# A nanobody against a bacterial glyoxalase

The binder covers a patch of strands and neighbouring loops on a bacterial glyoxalase, where aliphatic and aromatic side chains lie alongside charged ones.

Target sequence: MPRVVHFELGAKQPEKAVEFYCRVFGWEVQKWDGAEPYWLITTGLNSEPGINGGIMEAGPNRSGTINTINVPSVDDYIEKIINYGGKVIAPKMAIDQVGYLAYCEDTEGNLFGIMEMDQDAQ

Starting nanobody (VHH): QVQLQESGGGLVQPGGSLRLSCAASGSISSFIFTGWYRQAPGKQRELVAAINSFGGKGYADSVKGRFTISRDNAKNTVYLQMNSLKPEDTAVYYCTAAEWFSPDKYWGQGTQVTVSS

In silico complex, binder last:
Amino acid sequence: MPRVVHFELGAKQPEKAVEFYCRVFGWEVQKWDGAEPYWLITTGLNSEPGINGGIMEAGPNRSGTINTINVPSVDDYIEKIINYGGKVIAPKMAIDQVGYLAYCEDTEGNLFGIMEMDQDAQ
Amino acid sequence: QVQLQESGGGLVQPGGSLRLSCAASGSISSFIFTGWYRQAPGKQRELVAAINSFGGKGYADSVKGRFTISRDNAKNTVYLQMNSLKPEDTAVYYCTAAEWFSPDKYWGQGTQVTVSS
Repeated sequence: MPRVVHFELGAKQPEKAVEFYCRVFGWEVQKWDGAEPYWLITTGLNSEPGINGGIMEAGPNRSGTINTINVPSVDDYIEKIINYGGKVIAPKMAIDQVGYLAYCEDTEGNLFGIMEMDQDAQ
Repeated sequence: QVQLQESGGGLVQPGGSLRLSCAASGSISSFIFTGWYRQAPGKQRELVAAINSFGGKGYADSVKGRFTISRDNAKNTVYLQMNSLKPEDTAVYYCTAAEWFSPDKYWGQGTQVTVSS
């Protein structure tokens, strides 16, 4: 059953936002080792109910949250999304040895991700 | 407002290679994806290749194995290396991008690629 499994928080000042959530909620943070300004967020133990996420840079006048829903097939759910009036914003892309990811817009203009886990993705 | 500028198109013989470039006016790390679409005369615009900020890549079946998308964050530029070009690859190639937390896409003006002897 498809569920929200990941969240992205957009921030104008990502390091300040990371500090806030770490101090208030005790979340664990790992800065992505690369050129991208992205912070991986762990909100609890794998055995606890909840989801993990990330914090990233947003444009100067933008903030918000993007949820990612796990699906058994990105191709099948893209078709369903379009059939029910949604749109594909970022096409299906393979993240090597992790899975497939796409970003869509619902009928109200809200962005969300869909992800299919697949260790053979390439 | 983000501006995208394509370059690198031209006339090439079948089997040849071209590299397209797309320079962005802002940091490409703020994009949910950057990609290339193409439109041949009388056809609908179709995806060629896309890359996201997590290193995810997508290719149309017709170009997989021949085209490679890559990015250079320091230069705010995305590249499409096109090898083993075929007459069917003849089209206007458009760079596109979308920003995180906004559904709007930006498009470049397009660059012509013609594969012909």

Numbering is sequential along each chain, rather than by an antibody scheme. All structures and binding effects here are computed, not measured. Each mutant is made from and compared with the reference, the best design so far. All substitutions are in the binder.

## A to P at position 50, G to S at position 56

The pair brings a large predicted loss. In CDR2, A50 rests against target P91 and M93, while G56 grazes target residues 93 to 95. The mutant has no reliable placement; both substitutions restrict the backbone, which may distort CDR2.

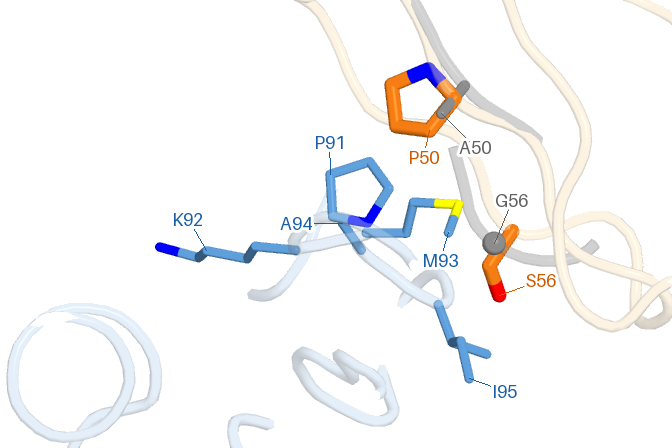
Proline 50 and serine 56 overlaid on the reference pose near target P91 to I95, with old side chains gray, new ones orange and target residues blue. The close-ups each come from a single predicted structure, whose polar contacts are dashed; a bond that most other predictions lack is treated as absent in the text.

## S to W at position 29, S to P at position 102

Predicted binding is much weaker. S29 in CDR1 skims target E36 and P37, and S102 in CDR3 leans on target R62. No dependable pose emerges, perhaps because of tryptophan's bulk or proline's rigidity.

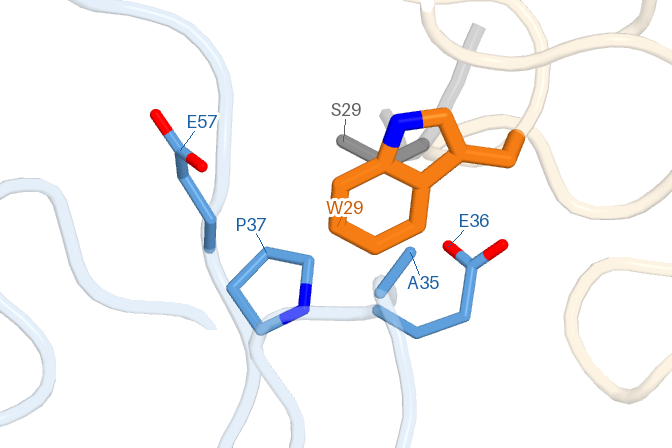
Tryptophan 29 overlaid on the reference pose near target E36 and P37.

## A to Y at position 50, F to L at position 101

This combination is predicted to be highly damaging, leaving the pose uncertain. Tyrosine may crowd target P91 and M93. Leucine replaces a CDR3 ring that reaches target L9, G10, M56, A58 and G64 to I66.

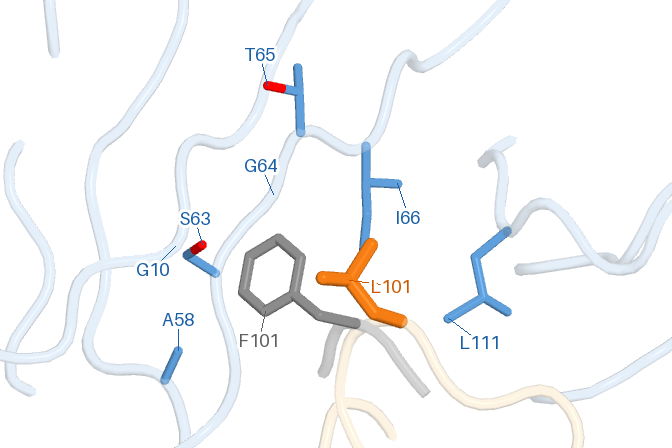
Leucine 101 overlaid on the reference pose near target G64 to I66.

## F to L at position 101, S to Y at position 102

The mutant is predicted to be tolerated, with no clear gain. L101 makes a smaller contact with target S63, G64 and I66, and Y102 stays against target R62. Leucine's acceptance here points to Y50 as the likelier problem in the previous mutant.

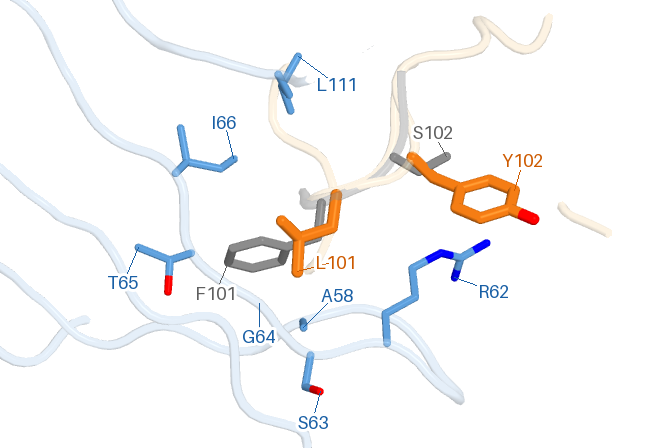
Leucine 101 and tyrosine 102 beside target R62 to I66.

## S to Y at position 53, G to V at position 56

The modelled interface deteriorates sharply, with no trustworthy pose. S53 in CDR2 lies against target E36. Either larger residue could be responsible, though valine particularly disfavors backbone angles open to glycine.

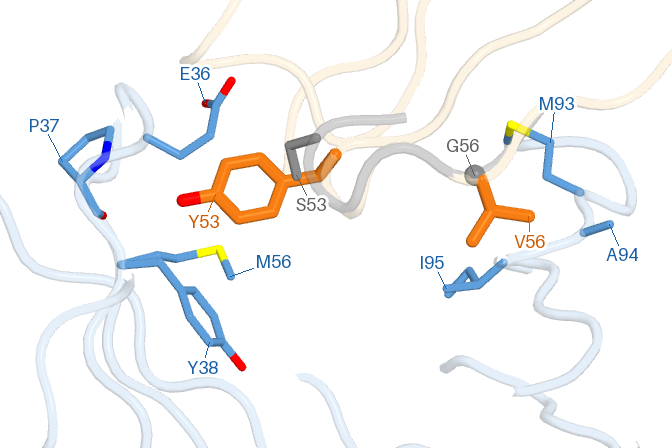
Tyrosine 53 and valine 56 overlaid on the reference pose near target E36 and M93.

## A to N at position 50, G to S at position 55

These substitutions are expected to hurt badly, and the binder cannot be placed reliably. Asparagine would put a polar group against nonpolar target P91 and M93. G55 in CDR2 only brushes target A94, so any role it has may be structural.

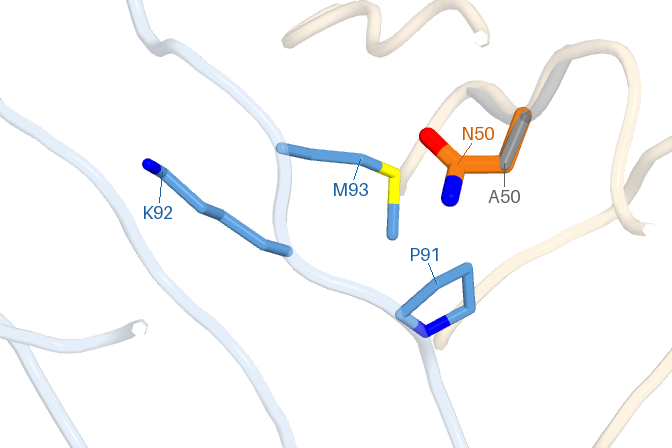
Asparagine 50 overlaid on the reference pose near target P91 and M93.

## K to R at position 57, S to A at position 102

Predicted binding is essentially unchanged. R57 in CDR2 keeps the backbone-to-backbone hydrogen bond with target A94, which needs no particular side chain. A102 largely lets go of target R62, apparently at little cost.

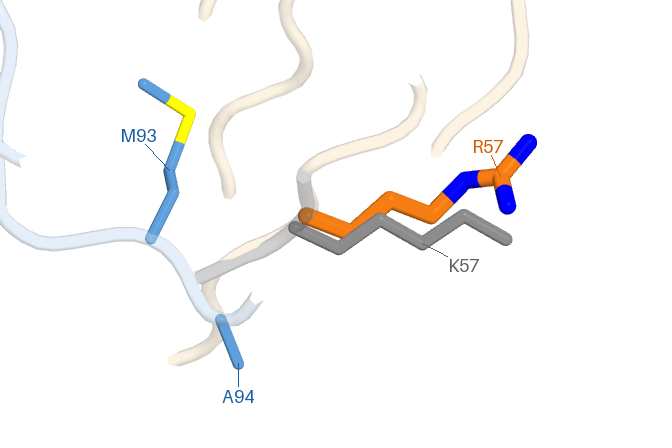
Arginine 57 beside target M93 and A94.

## F to G at position 54, K to T at position 57

A steep predicted loss follows, without a credible pose. Glycine removes the CDR2 ring that sits against target W32, Y38 and L101. That is a plausible cause, although threonine could also disturb the backbone pairing with target A94.

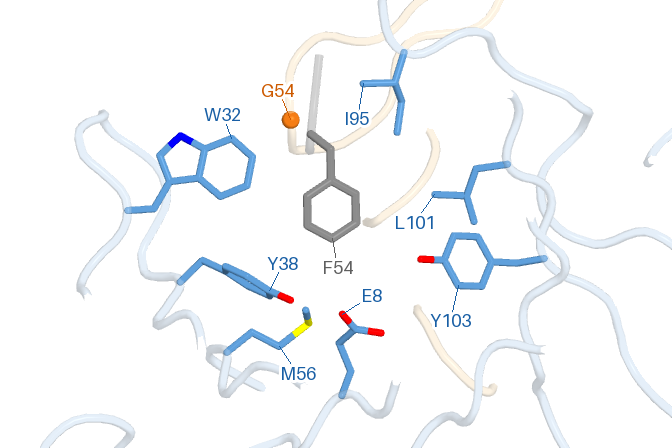
Glycine 54 overlaid on the reference pose near target W32, Y38 and L101.

## G to N at position 58, P to F at position 103

The pair is predicted to be very damaging. G58 in CDR2 lightly touches target K92 and M93, while P103 in CDR3 rests on target I89 and E105. Both grow larger, but the unresolved pose leaves the cause open.

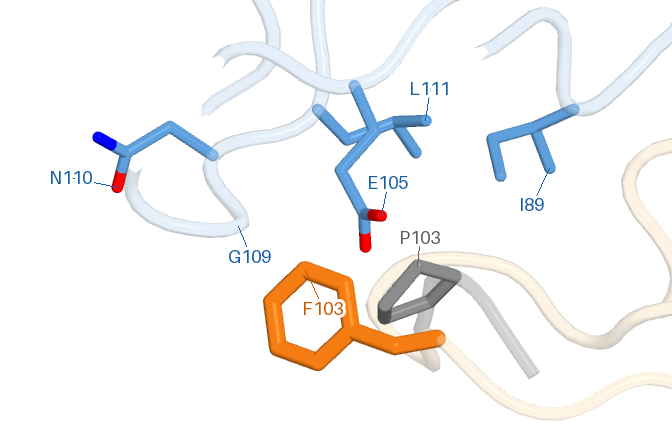
Phenylalanine 103 near target I89 and E105.

## N to K at position 52, F to N at position 101

Predicted binding becomes far weaker, and no convincing pose remains. Lysine brings charge to a CDR2 position lying against target M93, and asparagine gives up F101's broad nonpolar contact.

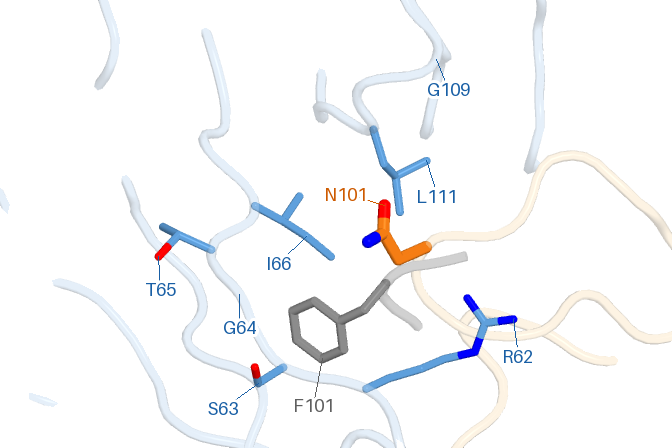
Asparagine 101 near target S63 to I66.

## G to L at position 56, A to Y at position 98

The modelled interface deteriorates severely, and placement is uncertain. A98 in CDR3 just reaches target I89 and may lack room for a ring. Serine, valine and leucine at position 56 all accompany losses, suggesting a need for glycine, though none is tested alone.

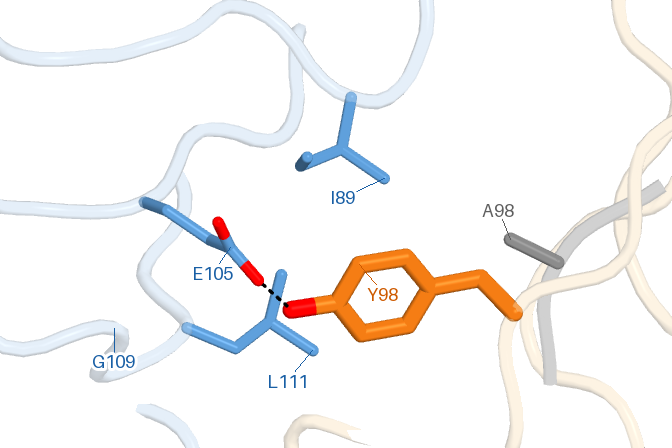
Tyrosine 98 near target I89 and E105.

## G to V at position 58, F to N at position 101

The mutant is predicted to be tolerated, about level with the reference. V58 settles against target M93, and N101 trades the ring's contacts for a hydrogen bond to the backbone of target S63. These may offset the missing ring, which makes K52 the stronger suspect in the earlier N101 mutant.

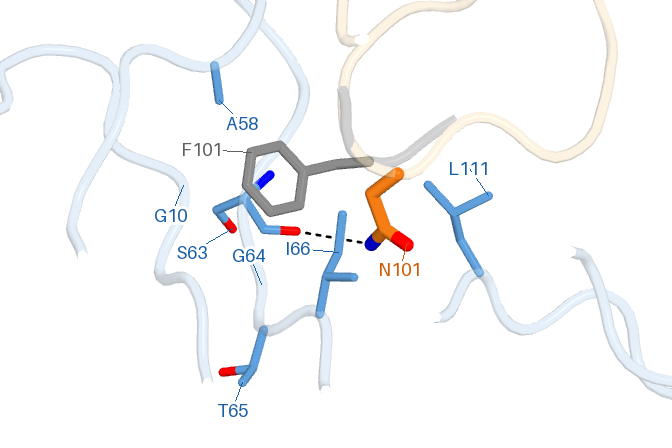
Asparagine 101 beside target S63 and G64.

## K to R at position 57, E to Y at position 99

The result is a large predicted loss, with no reliable pose. Tyrosine cannot form the salt bridge that E99 in CDR3 makes with target R62. Since R57 is tolerated in another pairing, position 99 is the likelier cause.

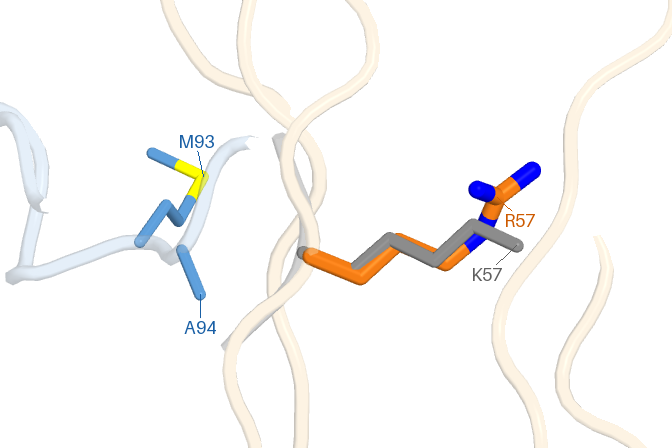
Arginine 57 overlaid on the reference pose near target M93 and A94.

## I to P at position 32, P to D at position 103

Both together are expected to hurt greatly, leaving the pose in doubt. Proline may bend CDR1 where I32 meets target A90 and Y103, and aspartate may repel target E105.

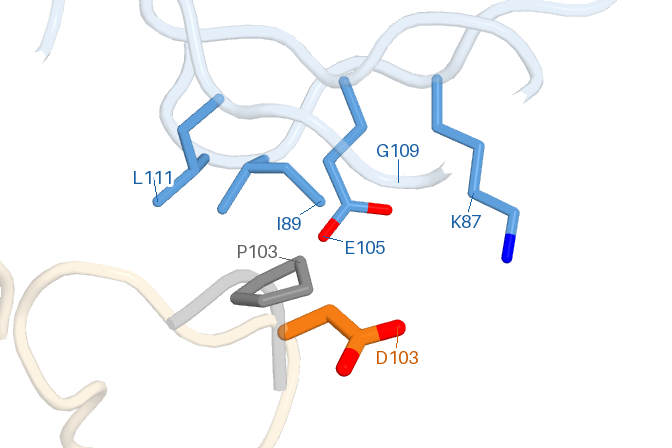
Aspartate 103 near target I89 and E105.

## I to M at position 32, G to A at position 58

This pair gives a predicted gain and becomes the reference. M32 keeps the contacts with target A90 and Y103, while binder A58 now rests on target M93. A flexible methionine and an added methyl may fit these surfaces better, but their contributions cannot be separated.

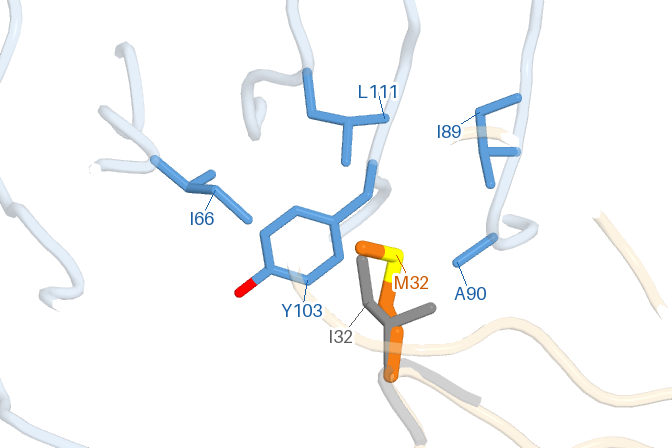
Methionine 32 beside target A90 and Y103.

## F to Y at position 33, P to F at position 103

Predicted binding is much weaker. Y33 in CDR1 retains the contacts with target A90, P91 and M93, and F103 extends from target E105 to I89 and G109. However, binder E99 loses its salt bridge to target R62, and binder K105 its hydrogen bond to the target I89 backbone. The bulky F103 may displace CDR3.

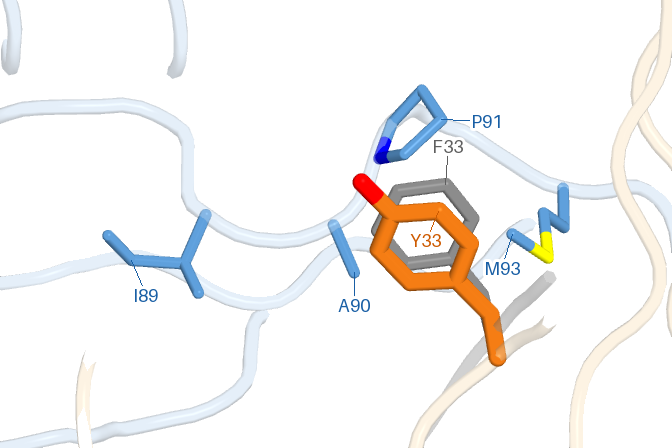
Tyrosine 33 beside target A90, P91 and M93.

## S to F at position 53, P to S at position 103

The modelled interface improves, and both substitutions carry forward. Where S53 scarcely reaches target E36, F53 lies against E36, Y38 and M56, plausibly burying more nonpolar surface. S103 has only a light touch on target I89, E105 and L111, but may relax CDR3. The similar ring in the earlier Y53 mutant casts suspicion on its partner, V56.

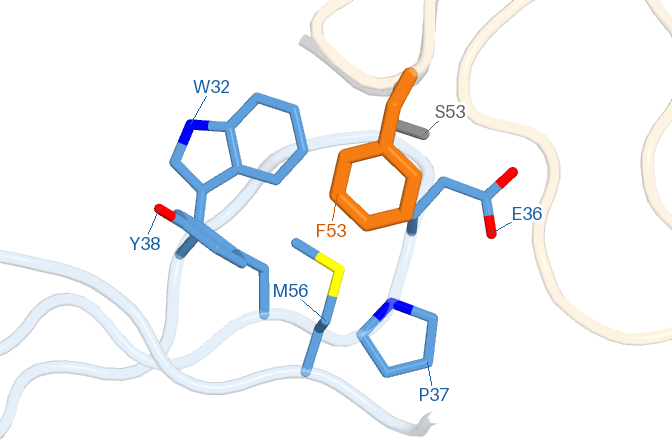
Phenylalanine 53 beside target E36, Y38 and M56.

## S to T at position 102, K to L at position 105

The mutant is predicted to be advantageous and replaces the reference. T102 turns a glancing contact with target R62 into a firmer one, perhaps through its extra methyl. L105 in CDR3 gives up the hydrogen bond to the target I89 backbone and only grazes that residue, so the contacts explain the gain incompletely.

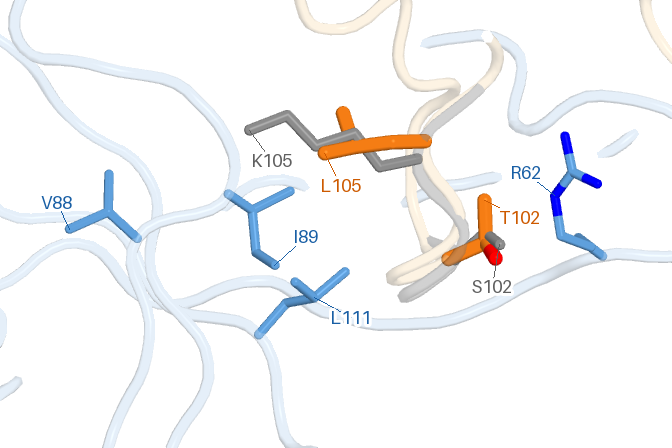
Threonine 102 and leucine 105 near target R62 and I89.

## The final design

The best design carries M32, F53, A58, T102, S103 and L105. It shows a large predicted gain over the start, with a confidently modelled interface.

Final sequence: QVQLQESGGGLVQPGGSLRLSCAASGSISSFMFTGWYRQAPGKQRELVAAINFFGGKAYADSVKGRFTISRDNAKNTVYLQMNSLKPEDTAVYYCTAAEWFTSDLYWGQGTQVTVSS

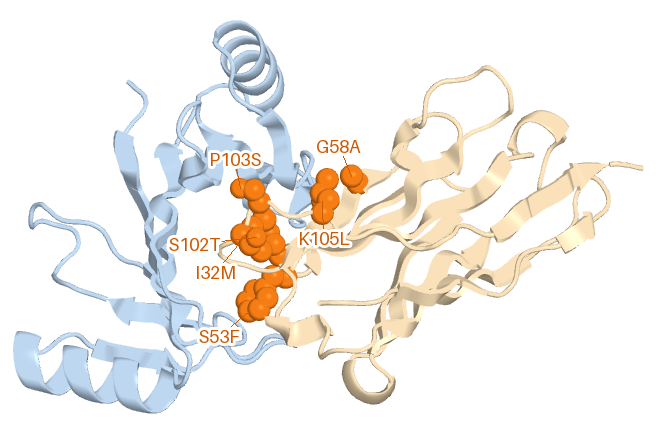
The final complex, with the target pale blue, the binder pale orange and substituted side chains as orange spheres.

## What the predictions favor

The predictions favor nonpolar cover: binder M32 and F33 over target A90, P91, M93 and Y103; binder F53 and F54 over target W32, Y38, M56 and L101; and binder W100 and F101 over target M56 and I66. Position 101 can also accept leucine or asparagine, depending on the accompanying substitution.

Polar anchors surround this core. Binder E99 pairs with target R62, framework R71 and N73 with target E36, and the backbone of binder K57 with target A94. Small residues suit binder positions 50, 58 and 103, with S103 hydrogen-bonding to target E105 in the final model.

The changes to avoid are replacing binder G55 or G56, enlarging A50, removing F54 or E99, introducing proline into the loops, and placing a ring or an acid at position 103. These cautions are inferences, since every substitution is tested with a partner.